Researcher: The target is a Knr4/Smi1-like domain-containing protein from Bacillota: MSFNLMSLQAMEKSKGYFQNRNALLTEFPEYFTDEDIEEMKDERIKPYLFNKKWIPFAEYCDSCFLMLDFDPAKEGKEGQIICYIHDPDEVIYAAESLTKLIEGIMEEIE

The starting antibody Fv, numbered sequentially along each chain, is: VH: EVQLQQSGAELVKPGASVKLSCTASGFNITYSRIHWVKQRPEQGLEWIGRIVAALGTIKYDPKFQGKATITADTSSNSAYLQLSSLTSEDTAVYYCSREVIYLGLAYWGQGTLVTVSA VL: DIQMTQSPSSLSASLGGKVTITCKASQDIFSDLAWYQHKPGKGPRLLIHYASTLAPGIPSRFSGSGSGRDYSFSISNLEPEDIATYYCLQLIRILTFGGGTKLEIK

Modeller: All structures and binding changes here are computational predictions rather than measurements.

Researcher: What's the likely effect of heavy-chain A54->I, in CDR-H2?

Modeller: Likely a large loss in binding. Alanine rests against target Y60, and with isoleucine the complex has no reliable predicted arrangement. There may be too little room for a larger, branched side chain.

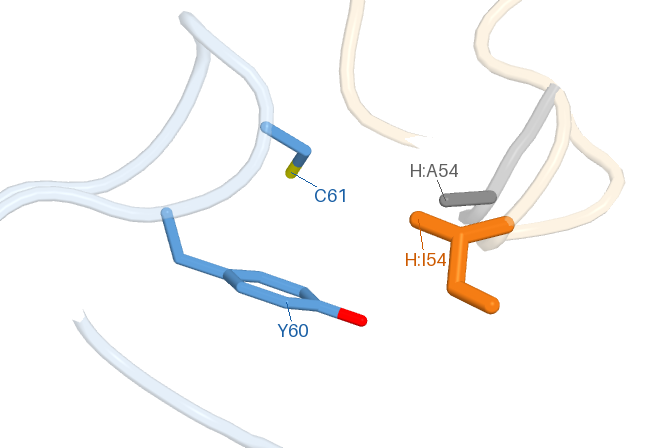
Heavy-chain A54->I near target Y60 and C61, with the old side chain gray, the new one orange and target residues blue. The close-ups each come from a single predicted structure, whose polar contacts are dashed; the discussion ignores those that don't recur across predictions.

Researcher: Is light-chain Y50->R, in CDR-L2, likely to gain or lose affinity?

Modeller: Likely to lose affinity. Tyrosine lies against target N20 and R21 and hydrogen-bonds to the N20 backbone. Arginine trades that for a bond to the backbone of target G16. Lost packing and positive charge near target R21 may both hurt.

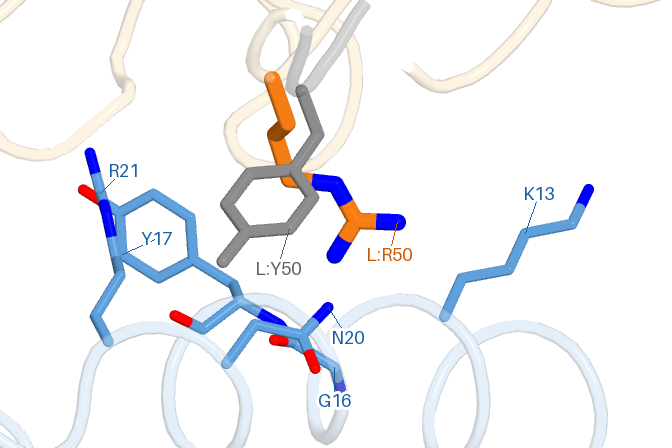
Light-chain Y50->R with target G16, N20 and R21.

Researcher: Is heavy-chain R33->Y, in CDR-H1, expected to enhance or reduce affinity?

Modeller: Expected to reduce it sharply. Arginine contacts target D62 and H86, hydrogen-bonds to S63 and forms a salt bridge with D87. The tyrosine variant cannot be placed with confidence. A rigid, neutral ring presumably suits this acidic patch poorly.

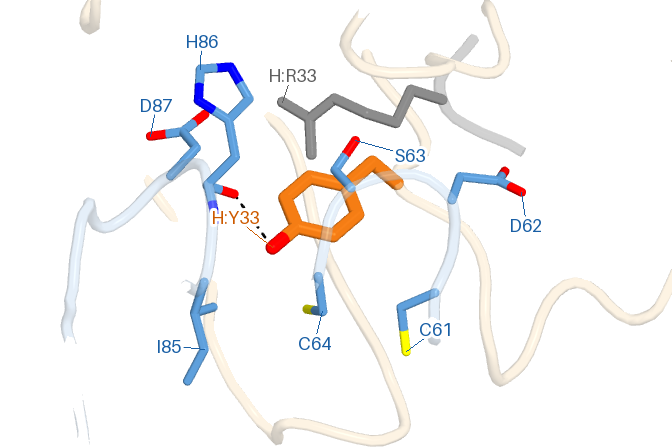
Heavy-chain R33->Y with target D62, S63, H86 and D87.

Researcher: What's the likely effect of heavy-chain Y31->G, in the same loop?

Modeller: Likely a loss in binding. The ring covers target Y60 and C61, whereas glycine only grazes C61 and D62. Heavy-chain A54 also loses contact with target Y60. This surface seems to need a side chain lying against it.

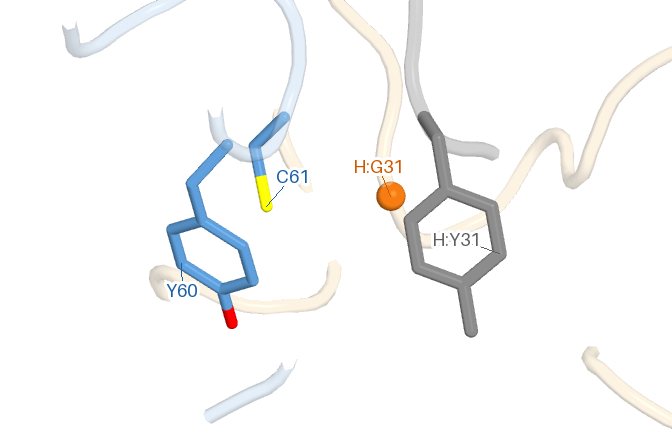
Heavy-chain Y31->G with target Y60 and C61.

Researcher: Assess whether heavy-chain E99->W, in CDR-H3, is likely to gain or lose affinity.

Modeller: Likely to lose affinity. Glutamate's hydrogen bond to target H86 gives way to packing against D87. The antibody shifts, and heavy-chain R33 stops packing against target D62 and H86. New contacts, including heavy-chain W47 with target P88, apparently don't compensate.

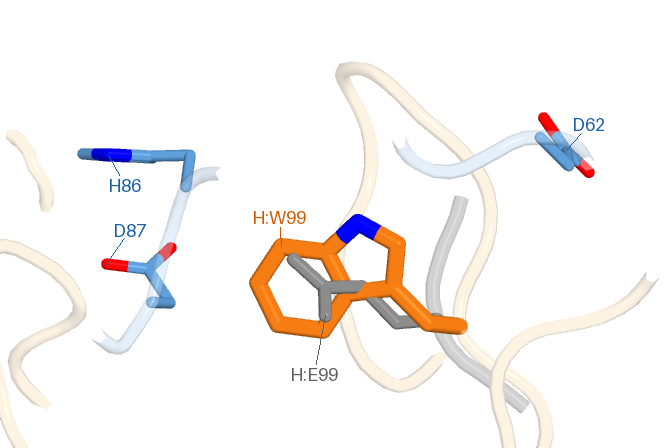
Heavy-chain E99->W with target D62, H86 and D87, the old binder overlaid on the new pose.

Researcher: Is heavy-chain Y31->F expected to be affinity-enhancing or affinity-reducing?

Modeller: Expected to be neither. Phenylalanine meets target Y60 and C61 just as tyrosine does, suggesting that the hydroxyl adds little. The starting design remains the running best.

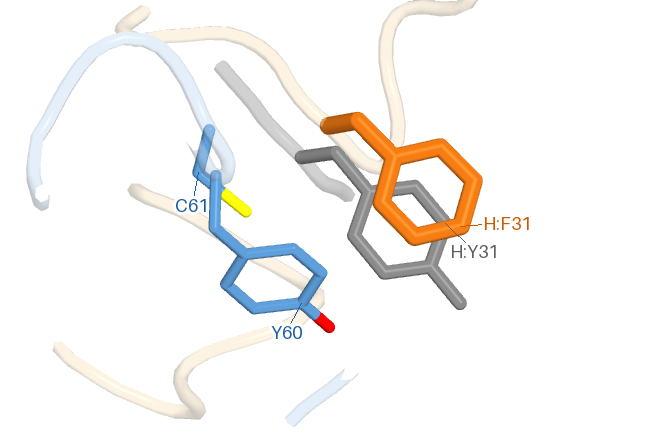
Heavy-chain Y31->F with target Y60 and C61.

Researcher: What's the likely effect of heavy-chain R33->Q?

Modeller: Likely weaker binding. Glutamine hydrogen-bonds to the backbones of target H86 and D87 but cannot reproduce arginine's salt bridge. The antibody moves, and heavy-chain R50 and K59 lose their salt bridges to target D87 too. The arginine may hold this whole charged cluster in register.

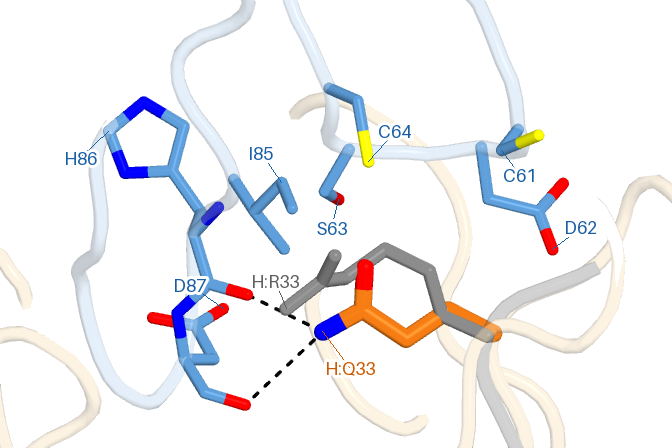
Heavy-chain R33->Q with target D62, H86 and D87, the old binder overlaid on the new pose.

Researcher: Is heavy-chain Y31->W likely to gain or lose affinity?

Modeller: Likely to lose it. Tryptophan still touches target Y60 and C61, but heavy-chain A54 comes away from the former and heavy-chain L55 from the latter. The larger ring may crowd its neighbours.

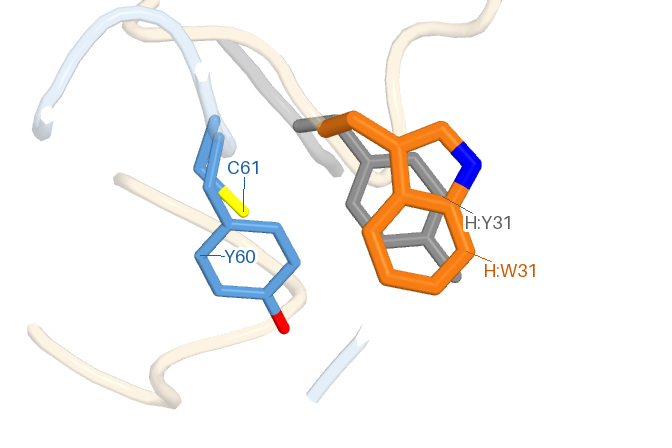
Heavy-chain Y31->W with target Y60 and C61.

Researcher: Is heavy-chain E99->Y expected to enhance or reduce affinity?

Modeller: Expected to do neither, so glutamate stays. Tyrosine keeps the hydrogen bond to target H86 and adds bonding and packing with D87. The antibody shifts, giving up packing that is also lost with tryptophan here. Tyrosine's hydrogen bonds may offset that cost, and negative charge appears unnecessary.

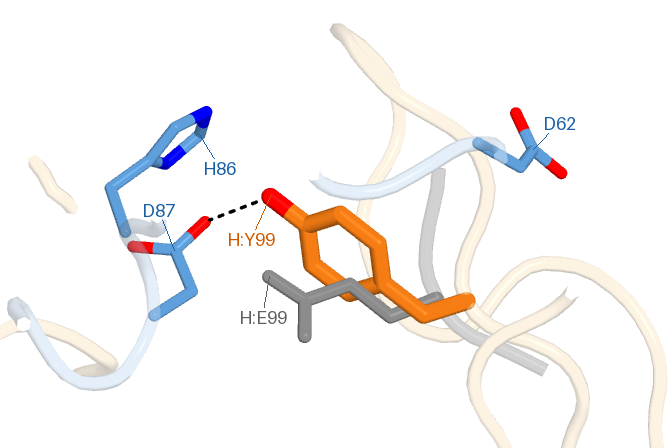
Heavy-chain E99->Y with target D62, H86 and D87, the old binder overlaid on the new pose.

Researcher: What's the likely effect of heavy-chain E99->R?

Modeller: Likely a large loss in binding. The glutamate that bonds to target H86 is gone, and no dependable complex emerges. Arginine's side chain donates rather than accepts hydrogen bonds, and its charge may be unwelcome among the antibody's other basic residues.

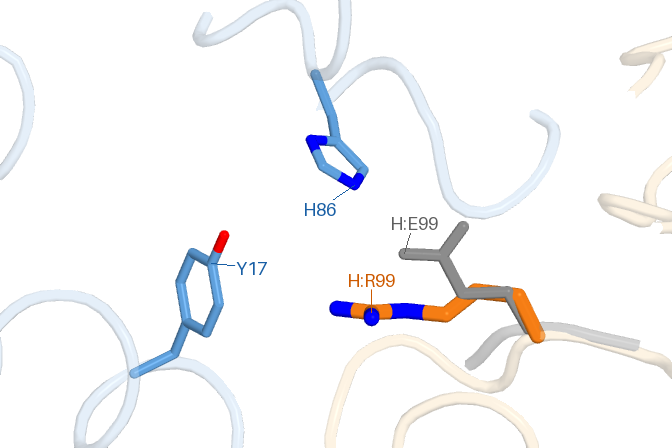
Heavy-chain E99->R with target Y17 and H86, the variant overlaid on the earlier pose.

Researcher: Assess whether heavy-chain Y31->H is likely to gain or lose affinity.

Modeller: Likely to gain affinity, and it becomes the running best. Histidine retains contact with target Y60 and C61. The heavy-chain R33 backbone gains a hydrogen bond to target D62, and heavy-chain I101 now meets target D62 and S63, although light-chain R93 loses its salt bridge to target D89. A compact ring may allow a closer fit while preserving packing. Similar changes accompany glycine or tryptophan, however, so the contacts don't fully explain the gain.

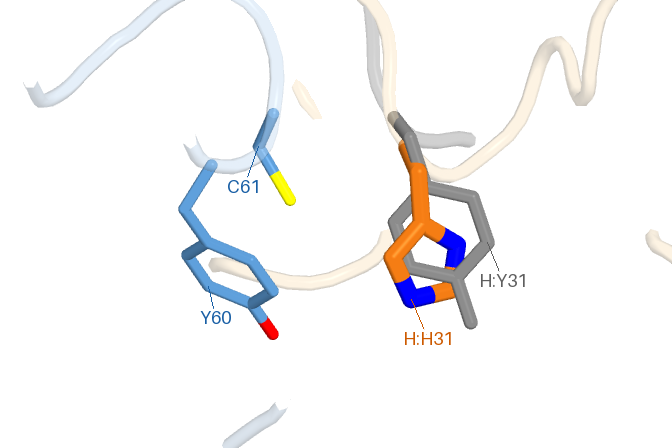
Heavy-chain Y31->H with target Y60 and C61.

Researcher: With that histidine carried forward, is heavy-chain I101->N, in CDR-H3, expected to enhance or reduce affinity?

Modeller: Expected to reduce it. Isoleucine nestles among target Y17, D62, S63, F65 and H86. Asparagine instead hydrogen-bonds to target E59, D62 and the C61 backbone as the antibody repositions. Polar groups must shed water to form such bonds, which probably makes them a poor exchange for hydrophobic packing against rings.

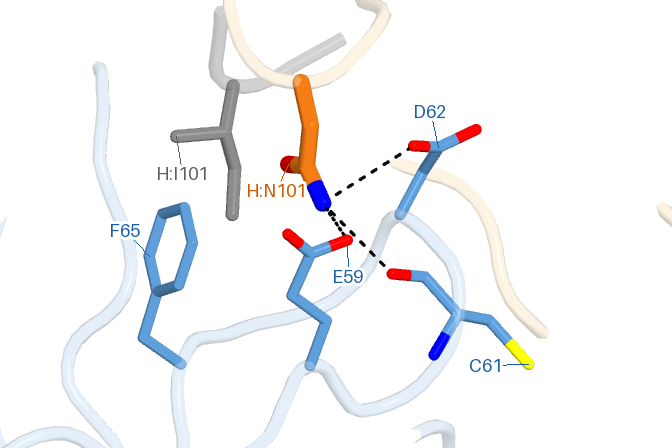
Heavy-chain I101->N with target E59, C61, D62 and F65, the old binder overlaid on the new pose.

Researcher: What's the likely effect of heavy-chain R98->K, also in CDR-H3?

Modeller: Likely a loss in binding. Arginine forms a salt bridge with target D62, while lysine finds no stable partner in this trial. Heavy-chain R33 also loses its bridge to target D87. Positive charge alone seems insufficient.

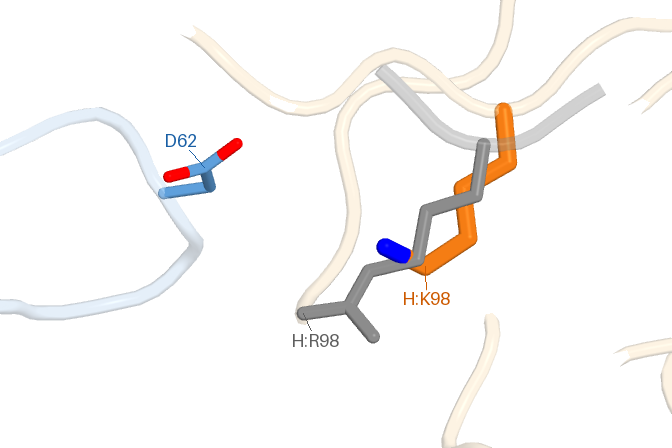
Heavy-chain R98->K with target D62.

Researcher: Is light-chain D32->R, in CDR-L1, likely to gain or lose affinity?

Modeller: Likely to lose a great deal. Aspartate pairs with target R21; arginine instead leans on target Y17 and F50. Light-chain Y50 also loses its packing against target R21. Reversing the charge plausibly turns attraction into repulsion.

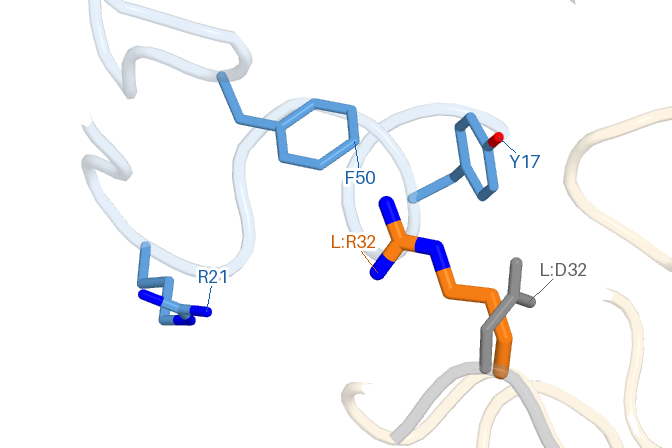
Light-chain D32->R with target Y17, R21 and F50.

Researcher: Is light-chain F30->Y, in the same loop, expected to enhance or reduce affinity?

Modeller: Expected to enhance it, and the mutation joins heavy-chain H31 in the running best. Phenylalanine touches target F28 and E30. Tyrosine keeps these, adds target P29 and Y31, and hydrogen-bonds to the E30 backbone. Its hydroxyl probably helps seat the ring along this target loop.

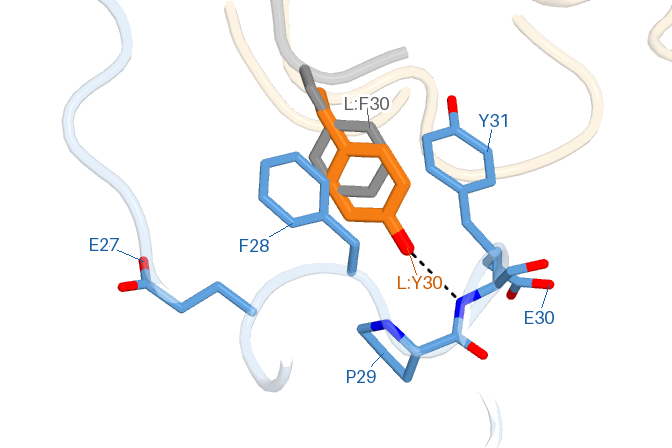
Light-chain F30->Y with target F28, P29, E30 and Y31.

Researcher: On that background, what's the likely effect of heavy-chain R98->K?

Modeller: Likely a loss in binding again. This time lysine preserves the salt bridge to target D62, so the contacts don't explain the result. Arginine's broad guanidinium group may offer better geometry in both backgrounds.

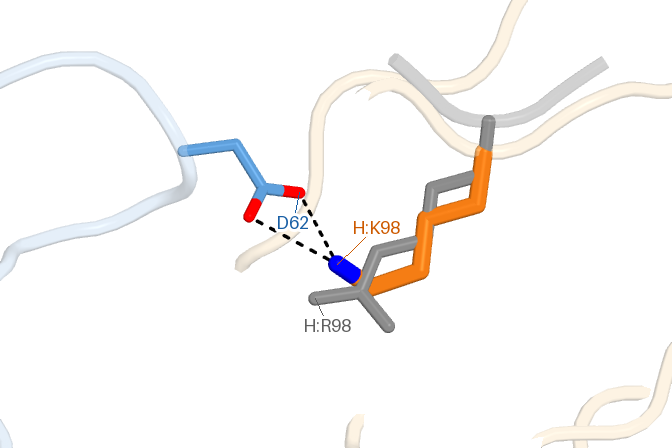
Heavy-chain R98->K beside target D62.

Researcher: Assess whether heavy-chain I101->G is likely to gain or lose affinity.

Modeller: Likely to lose heavily. Glycine removes the side chain that sits among target Y17, D62, S63, F65 and H86, and the antibody's placement becomes uncertain. An unfilled space and a more flexible loop could both contribute.

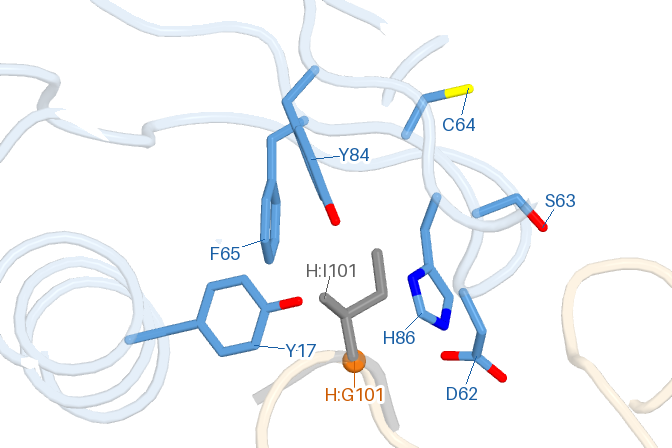
Heavy-chain I101->G with target Y17, F65 and H86, the variant overlaid on the earlier pose.

Researcher: Is light-chain Y30->P expected to be affinity-enhancing or affinity-reducing?

Modeller: Expected to be reducing. Tyrosine spans target F28 through Y31, whereas proline touches only F28 and lacks the hydrogen bond. Light-chain R93 picks up a bond to the target E30 backbone, but that apparently cannot replace the aromatic ring's coverage.

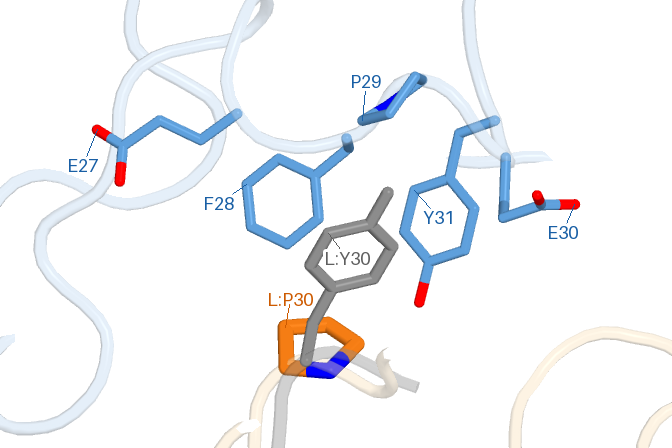
Light-chain Y30->P with target F28, P29, E30 and Y31.

Researcher: Which design is best overall?

Modeller: Heavy-chain Y31->H + light-chain F30->Y, which is predicted to bind better than the start, with a confidently modelled interface: VH: EVQLQQSGAELVKPGASVKLSCTASGFNITHSRIHWVKQRPEQGLEWIGRIVAALGTIKYDPKFQGKATITADTSSNSAYLQLSSLTSEDTAVYYCSREVIYLGLAYWGQGTLVTVSA VL: DIQMTQSPSSLSASLGGKVTITCKASQDIYSDLAWYQHKPGKGPRLLIHYASTLAPGIPSRFSGSGSGRDYSFSISNLEPEDIATYYCLQLIRILTFGGGTKLEIK

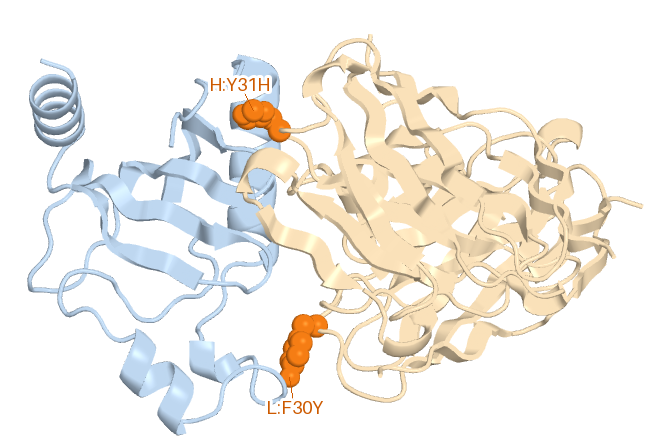
The final complex, with the target pale blue, the binder pale orange, and heavy-chain H31 and light-chain Y30 as orange spheres.

Researcher: What does this target want from a binder?

Modeller: The predictions favor complementary charges around hydrophobic packing. Target D87 and D62 are best met by arginines at heavy-chain 33 and 98, and target R21 by aspartate at light-chain 32. Heavy-chain R50 and K59 also pair with target D87, though no trial varies them. Heavy-chain 101 favors a nonpolar side chain like isoleucine against target Y17, F65 and H86.

Around these, the predictions prefer a compact ring, especially histidine, at heavy-chain 31, small alanine at heavy-chain 54, and tyrosines at light-chain 30 and 50. Heavy-chain 99 accepts glutamate or tyrosine, both of which hydrogen-bond to target H86.

They disfavor reversing the charge at light-chain 32 or heavy-chain 99, adding bulk at heavy-chain 31 or 54, stripping away packing side chains, and treating lysine as interchangeable with heavy-chain R98.